# Editing a nanobody against a bacterial DUF2695 protein

The target is a bacterial DUF2695 domain-containing protein, and the sequence used here may be a single domain of it. The binder is a 119-residue nanobody that sits on a site made of helices and their neighboring loops. All structures and binding effects described here are computed, not measured.

Target sequence: MPVVRKREIENLEQLSGEELEAFLDSLPEQQHTISDLIDFVEDELYENECNHSLQYSMRFMMDNRLDFPKLTSWLNENGGYCDCKVMEQIAPIWRAKFGDD

Starting nanobody: QVQLQESGGGLVQAGGSLRLSCAASGYVDHFDIMGWYRQAPGKEREFVAAIISDGYPTYADSVKGRFTISRDNAKNTVYLQMNSLKPEDTAVYYCAAVEQADGEVTTYWGQGTQVTVSS

Predicted complex (target, then binder):
Amino acid sequence: MPVVRKREIENLEQLSGEELEAFLDSLPEQQHTISDLIDFVEDELYENECNHSLQYSMRFMMDNRLDFPKLTSWLNENGGYCDCKVMEQIAPIWRAKFGDD
Amino acid sequence: QVQLQESGGGLVQAGGSLRLSCAASGYVDHFDIMGWYRQAPGKEREFVAAIISDGYPTYADSVKGRFTISRDNAKNTVYLQMNSLKPEDTAVYYCAAVEQADGEVTTYWGQGTQVTVSS
């Protein structure tokens, strides 16, 4: 059985005050940009199948001229090693804290 | 052990051209995305261009129309053709790439190559 690594966002809903501010300061991009990435990936997966890579996440990063090494590493560290995993492992936790915008 | 190696930098007069190359020094199945960043002294690193494995490119506004990114997937190599160079293009150019294999994502950076554009 593989060892499950603790993800940075695992306790996101429980963060408040200075802990939440520290978490937000640690992000590879602004919070709203990450929300926009999640929305973009969801929209793409509605019409296309996941090819088990970060294809649409990387497309969003390129289109918005983001730091793709930093952001892809962040997604992977939080269980998002492909677009469908971004939607399965990251999106529900993210949206529970910050809303479905 | 995989390392990215840039080449093709140098000194050129304004209006001139250079072609940068970046290749992996070990076995990599493929890179999902390859790209270029640059950093001038005293400035933050900035995005220049990137290209995904299907050939889709993206450029910074400051280089669009002058620079062309391309890749050779068989050689895991990315190129940056830089035309109509300006003194403000002077910087160290860094190659970056992402490999995705077996549920893991690995990022790579090159050492950088100096580009100097004189007026």

Residues are numbered sequentially along each chain, not by an antibody scheme. The target's helices present a nonpolar patch of M58, M62, F68 and P69. Around it lie the charged R59, D63, R65 and D67, along with S53, L54, N76 and Y81.

In the starting model, the nanobody meets the patch with I33 in CDR1, A50 and I52 in CDR2, and A96 and V98 in CDR3, among others. Its framework also takes part: Y37 hydrogen-bonds to the target backbone, while F47 and D61 engage target R65. Each step is compared with the current lead, which at first is the starting nanobody.

## Step 1: D32L

D32L is expected to weaken the complex with the target. In CDR1, D32 rests against target M58, whereas the leucine variant cannot be placed with confidence. Leucine might seem a natural partner for methionine, but the result suggests that this position prefers aspartate's polarity or compact shape. D32 stays.

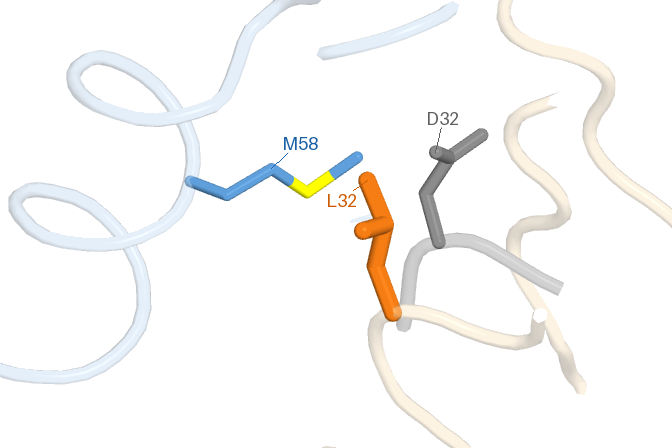
D32L beside target M58, with the old side chain in gray, the new one in orange and the target in blue. Throughout, dashed lines are the polar contacts of just the one model drawn; some don't hold up in repeat predictions, and the text doesn't count them.

## Step 2: Y56F

Predicted affinity for the Y56F variant stays about the same. Y56 in CDR2 lies against target R59, while phenylalanine, lacking the hydroxyl, only grazes target M62. The salt bridge from binder D54 to R59 also disappears, so these R59 contacts seem to contribute little. The edit is not kept.

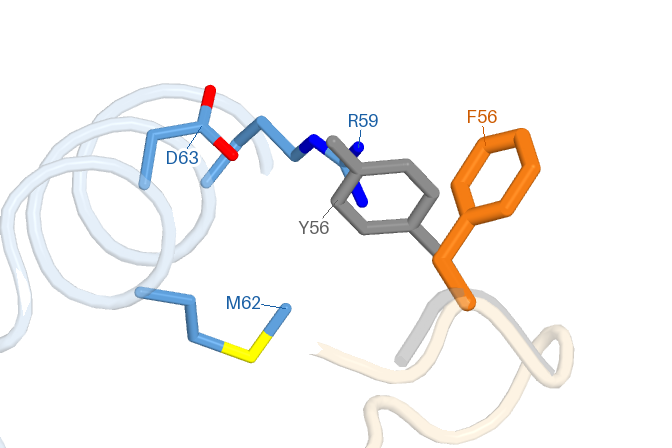
Y56F with target R59, M62 and D63.

## Step 3: G103L

Here G103L keeps modelled binding roughly steady. Glycine in CDR3 hardly reaches target N76 and Y81, and leucine adds a side chain that leans on Y81. Binder D54 again loses its salt bridge to target R59. The exchange brings no net gain, and the current lead stands.

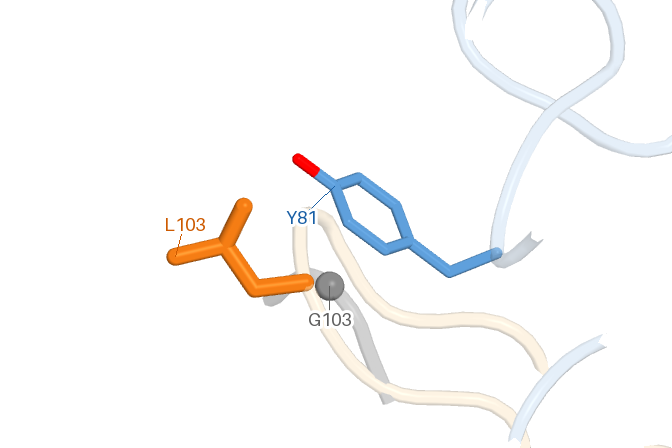
G103L with target Y81.

## Step 4: I52V

I52V is expected to leave the complex essentially unchanged. Both side chains at this CDR2 position contact target M62, so isoleucine's extra carbon appears to add little. The current lead keeps I52.

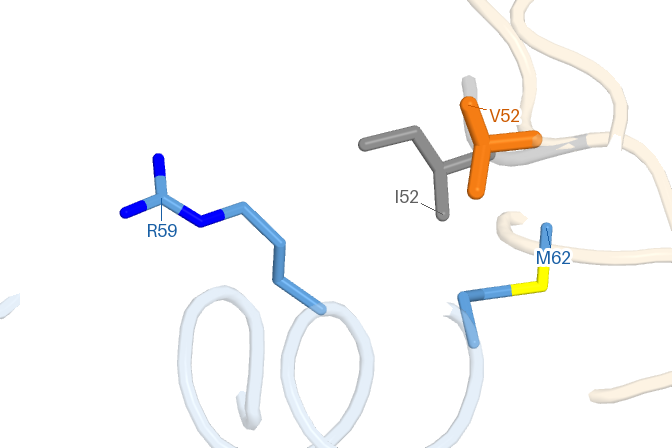
I52V with target R59 and M62.

## Step 5: I51Y

Predicted affinity for the I51Y variant holds about level. I51 in CDR2 only brushes target M62, and the larger tyrosine finds no lasting contact. This side chain probably lies outside the working interface, and the edit is set aside.

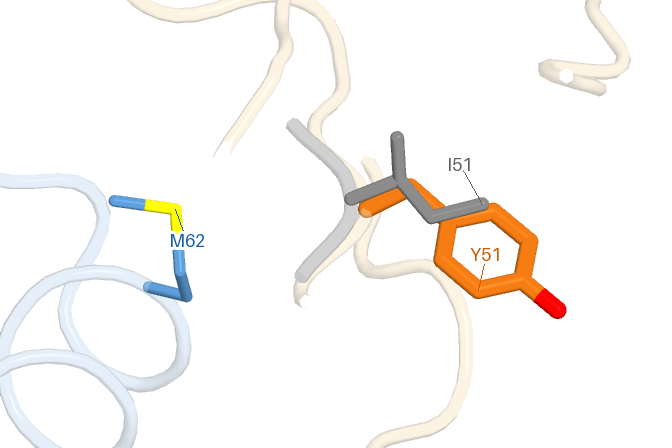
I51Y with target M62.

## Step 6: I52V/G103D

Here I52V/G103D leaves computed binding about where it was. Valine preserves the contact with target M62, and aspartate settles against target Y81, which glycine scarcely reached. The backbone of binder V105 gains a hydrogen bond to target N76, while binder D54 loses its bridge to target R59. Neither edit is carried forward.

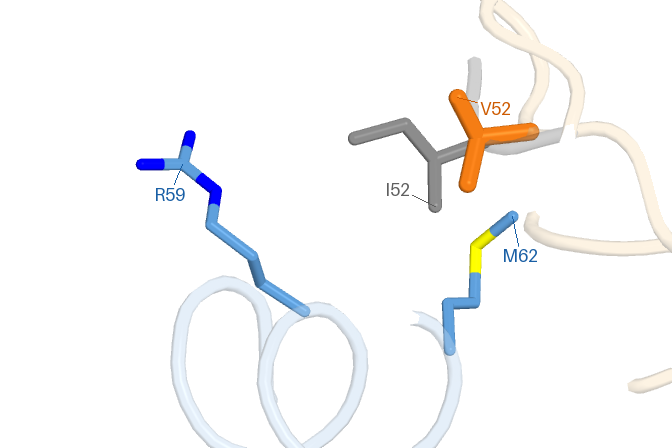
The I52V edit of the pair, with target R59 and M62.

## Step 7: E104T

E104T is expected to make little difference to the complex. E104 in CDR3 has only a glancing contact with target N76, and threonine has no consistent partner. The negative charge seems dispensable, but removing it offers nothing, so the current lead stands.

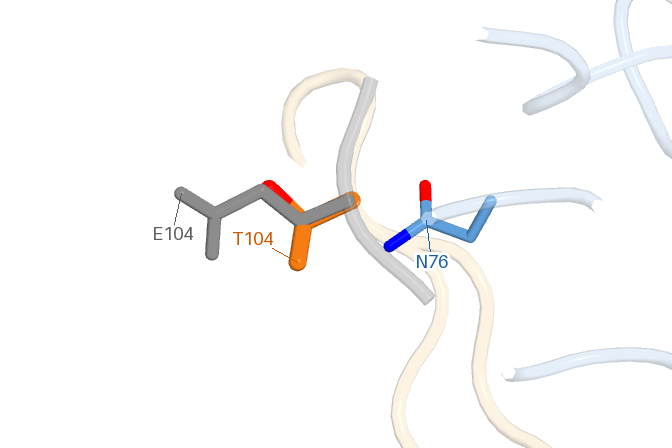
E104T with target N76.

## Step 8: A50E

Predicted affinity for the A50E variant goes down sharply. The methyl group of A50 in CDR2 nestles against target M62 and F68, and with glutamate no reliable binding arrangement emerges. A longer, charged side chain probably crowds this nonpolar spot and gives up water without finding a partner. A50 stays.

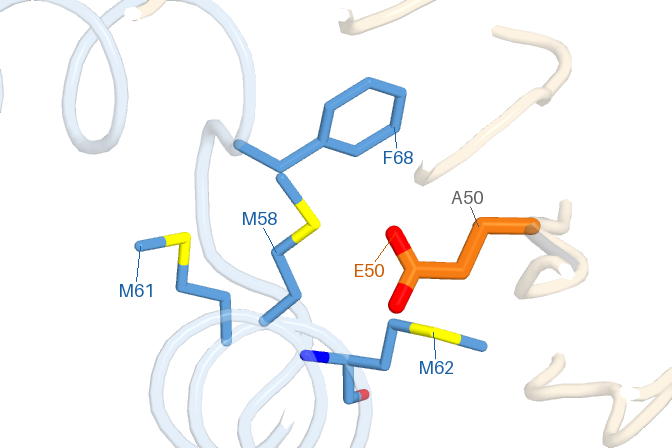
A50E laid onto the current lead's pose, with target M58, M61, M62 and F68.

## Step 9: T58K

Here T58K raises predicted binding. Threonine in CDR2 contacts target M62, while lysine extends along both M62 and D63. Binder Y56 gains contact with target M62 and binder A96 with target P69, although the D54 salt bridge is lost.

Lysine's long stem suits methionine, and its positive tip may suit the acidic D63 enough to offset the like charge of target R65 nearby. The T58K variant becomes the current lead.

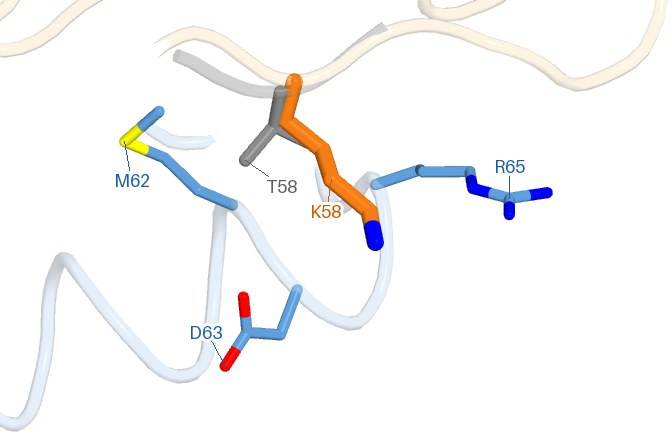
T58K with target M62, D63 and R65.

## Step 10: Q100W

Q100W is expected to weaken the complex greatly. In the current lead, Q100 of CDR3 touches target S53 and M58 and hydrogen-bonds to the backbone of L54. The tryptophan variant has no dependable placement, plausibly because the broad, rigid ring does not fit there. The edit is dropped.

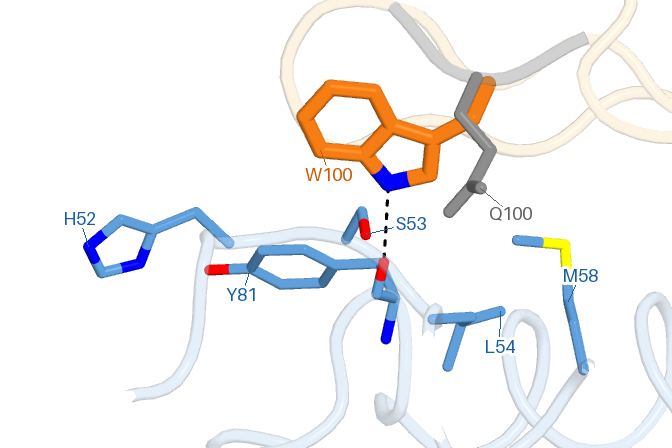
Q100W with target H52, S53, L54, M58 and Y81.

## Step 11: D32W

Predicted affinity for the D32W variant falls steeply. Aspartate sits against target M58, but with tryptophan the model cannot settle on a complex. Both larger, hydrophobic replacements have now fared poorly, which supports a preference for a small polar residue. D32 is retained.

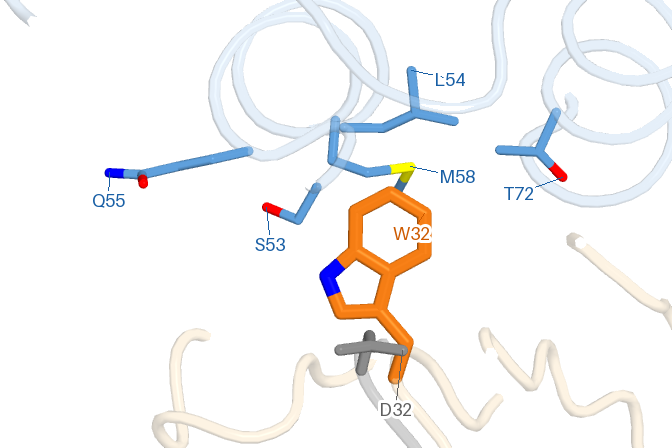
D32W with target S53, L54, Q55, M58 and T72.

## Step 12: G35W/K58I

Here G35W/K58I lowers modelled binding by a wide margin. G35 in CDR1 just reaches target F68, and binder K58 lies along target M62 and D63. The variant's contacts are too uncertain to read. Tryptophan may overfill the space at glycine, and isoleucine lacks lysine's reach and charge, but the effects cannot be separated. Both edits are dropped.

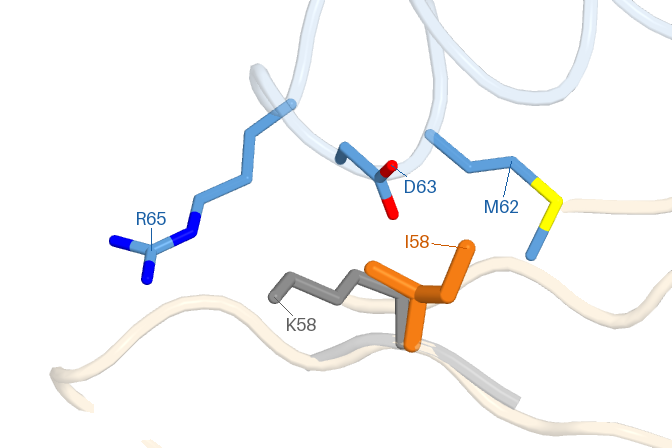
The K58I edit of the pair, laid onto the current lead's pose, with target M62, D63 and R65.

## Step 13: T107Y

T107Y is expected to destabilize the complex severely. T107 in CDR3 rests on target P69 and hydrogen-bonds to target S73, while the tyrosine variant yields no trustworthy geometry. Tyrosine also has a hydroxyl, but carries it beyond a ring that is probably too large for this spot against the helix. T107 stays.

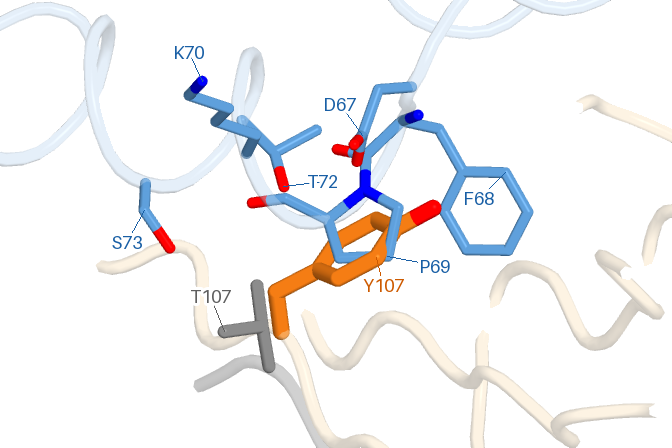
T107Y laid onto the current lead's pose, with target residues including P69, T72 and S73.

## Step 14: Y56A

Predicted affinity for the Y56A variant is about unchanged. Tyrosine contacts target R59 and M62, whereas alanine only skims M62. Binder K58 trades its packing against target D63 for a salt bridge, and binder V98 loses contact with target M58. The ring appears nonessential, though the new bridge may compensate. The current lead keeps Y56.

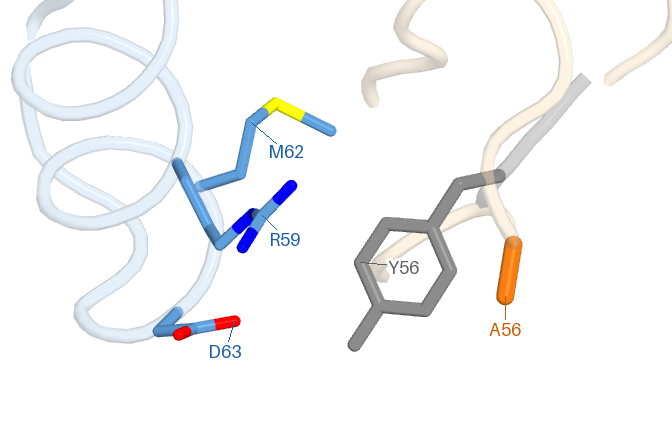
Y56A with target R59, M62 and D63.

## Step 15: A96G

Here A96G lowers predicted binding. A96 in CDR3 fits against target F68 and P69, which glycine hardly touches. Binder Y56 also loses its packing with target R59 and M62, as does K58 with D63. New contacts from binder V105 to target N76 and from T107 to S73 do not make up the difference. The methyl group probably fills a small gap or steadies the backbone, and A96 stays.

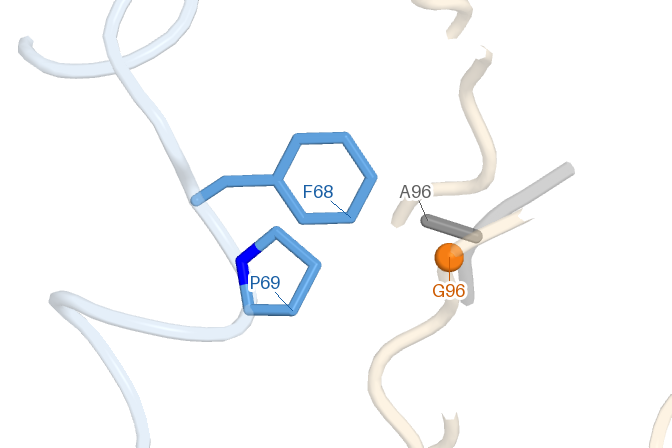
A96G with target F68 and P69.

## Step 16: I52L

I52L is expected to strengthen the complex. Leucine contacts target M62 as isoleucine did, and binder Y56 gains a hydrogen bond to target D63. Since valine was neutral earlier, shape may be what counts: leucine branches farther from the backbone than either and may fit the methionine better. I52L joins T58K in the current lead.

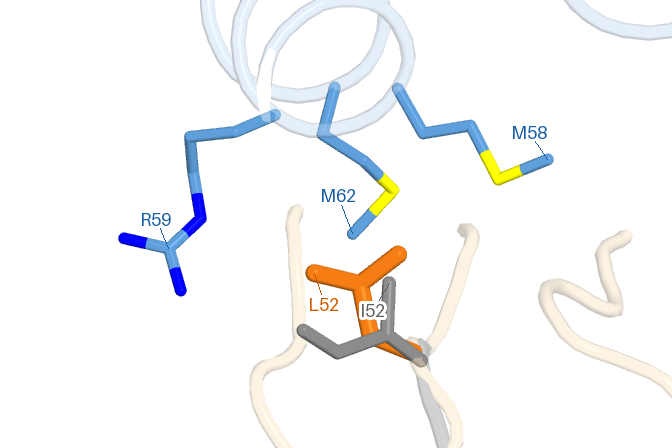
I52L with target M58, R59 and M62.

## Step 17: K58L

Predicted affinity for the K58L variant drops a long way. Binder K58 now lies against target M62, D63 and R65, and the leucine variant finds no convincing fit. A branched, wholly nonpolar side chain seems ill suited to this charged rim, where lysine and the original threonine each offer a polar group. K58 stays.

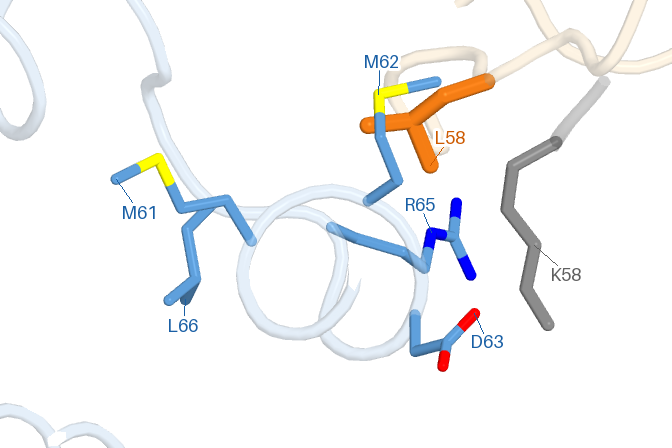
K58L with target M61, M62, D63, R65 and L66.

## Step 18: P57T/G103E

Here P57T/G103E raises computed binding. Position 57 in CDR2 only grazes target M62, whether proline or threonine. In CDR3, glutamate lies against target Y81, which glycine merely brushed.

Leucine and aspartate also reached Y81 without a net benefit, so that contact alone does not explain the gain. Neither edit is tested alone, and both pass into the current lead.

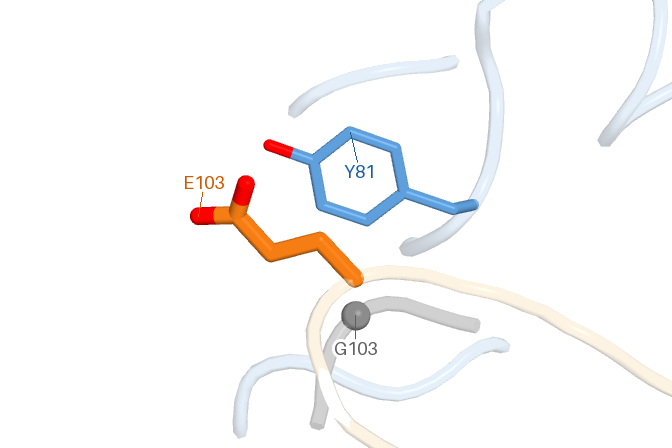
The G103E edit of the pair, with target Y81.

## Step 19: Q100I

Q100I is expected to strengthen the complex with the target. Glutamine touches target S53 and hydrogen-bonds to the backbone of L54 and Y81. Isoleucine gives up those bonds and fits against S53, L54 and M58. Binder D32 also gains a hydrogen bond to target S53, and binder L52 reaches target M58.

Compact nonpolar packing appears to be worth more here than glutamine's hydrogen bonds, while the tryptophan result suggests a size limit. Q100I is kept.

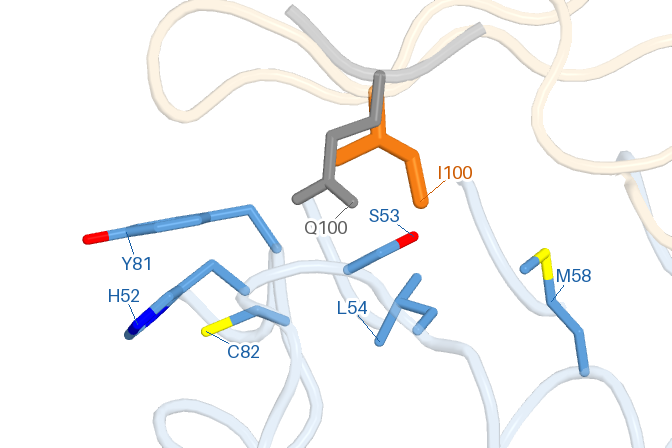
Q100I with target residues including S53, L54, M58 and Y81.

## The design with I52L/P57T/T58K/Q100I/G103E

The best design of the series carries I52L/P57T/T58K/Q100I/G103E. Its predicted binding is far better than that of the starting nanobody, and its interface is modelled with confidence.

Final nanobody: QVQLQESGGGLVQAGGSLRLSCAASGYVDHFDIMGWYRQAPGKEREFVAAILSDGYTKYADSVKGRFTISRDNAKNTVYLQMNSLKPEDTAVYYCAAVEIADEEVTTYWGQGTQVTVSS

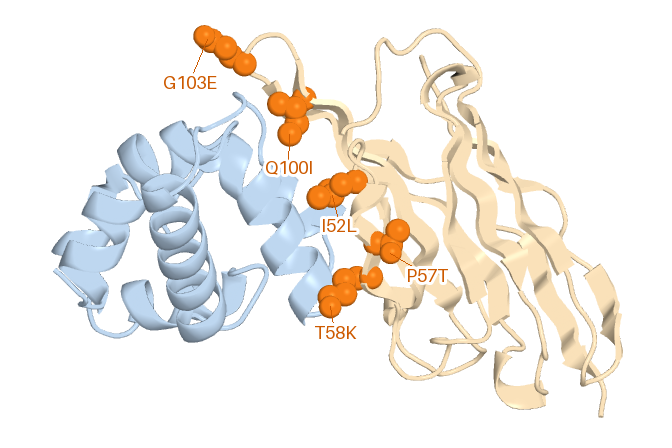
The whole final complex, with the target in pale blue, the binder in pale orange and the side chains that differ from the start as orange spheres.

## What this target wants from a binder

The predictions favor closely fitted nonpolar cover over target M58, M62, F68 and P69. Binder I33, Y37, V98 and W109 supply part of it, though they were never varied. Alanine suits positions 50 and 96, leucine suits 52, and isoleucine suits 100.

Around that patch, the models favor polar residues of suitable length: a short aspartate at binder position 32, a small threonine at 107, and a long lysine at 58 reaching toward target D63. Framework F47 and D61 keep their hold on target R65, and binder T57 and E103 are favored as a pair. Positions 51, 56 and 104 tolerate the edits tried, and the salt bridge to target R59 appears optional.

The predictions argue against glutamate at binder position 50, glycine at 96, large aromatic rings at 32, 100 or 107, and leucine at 32 or 58. They reward a hydrophobic side chain only where its size and shape suit the target surface.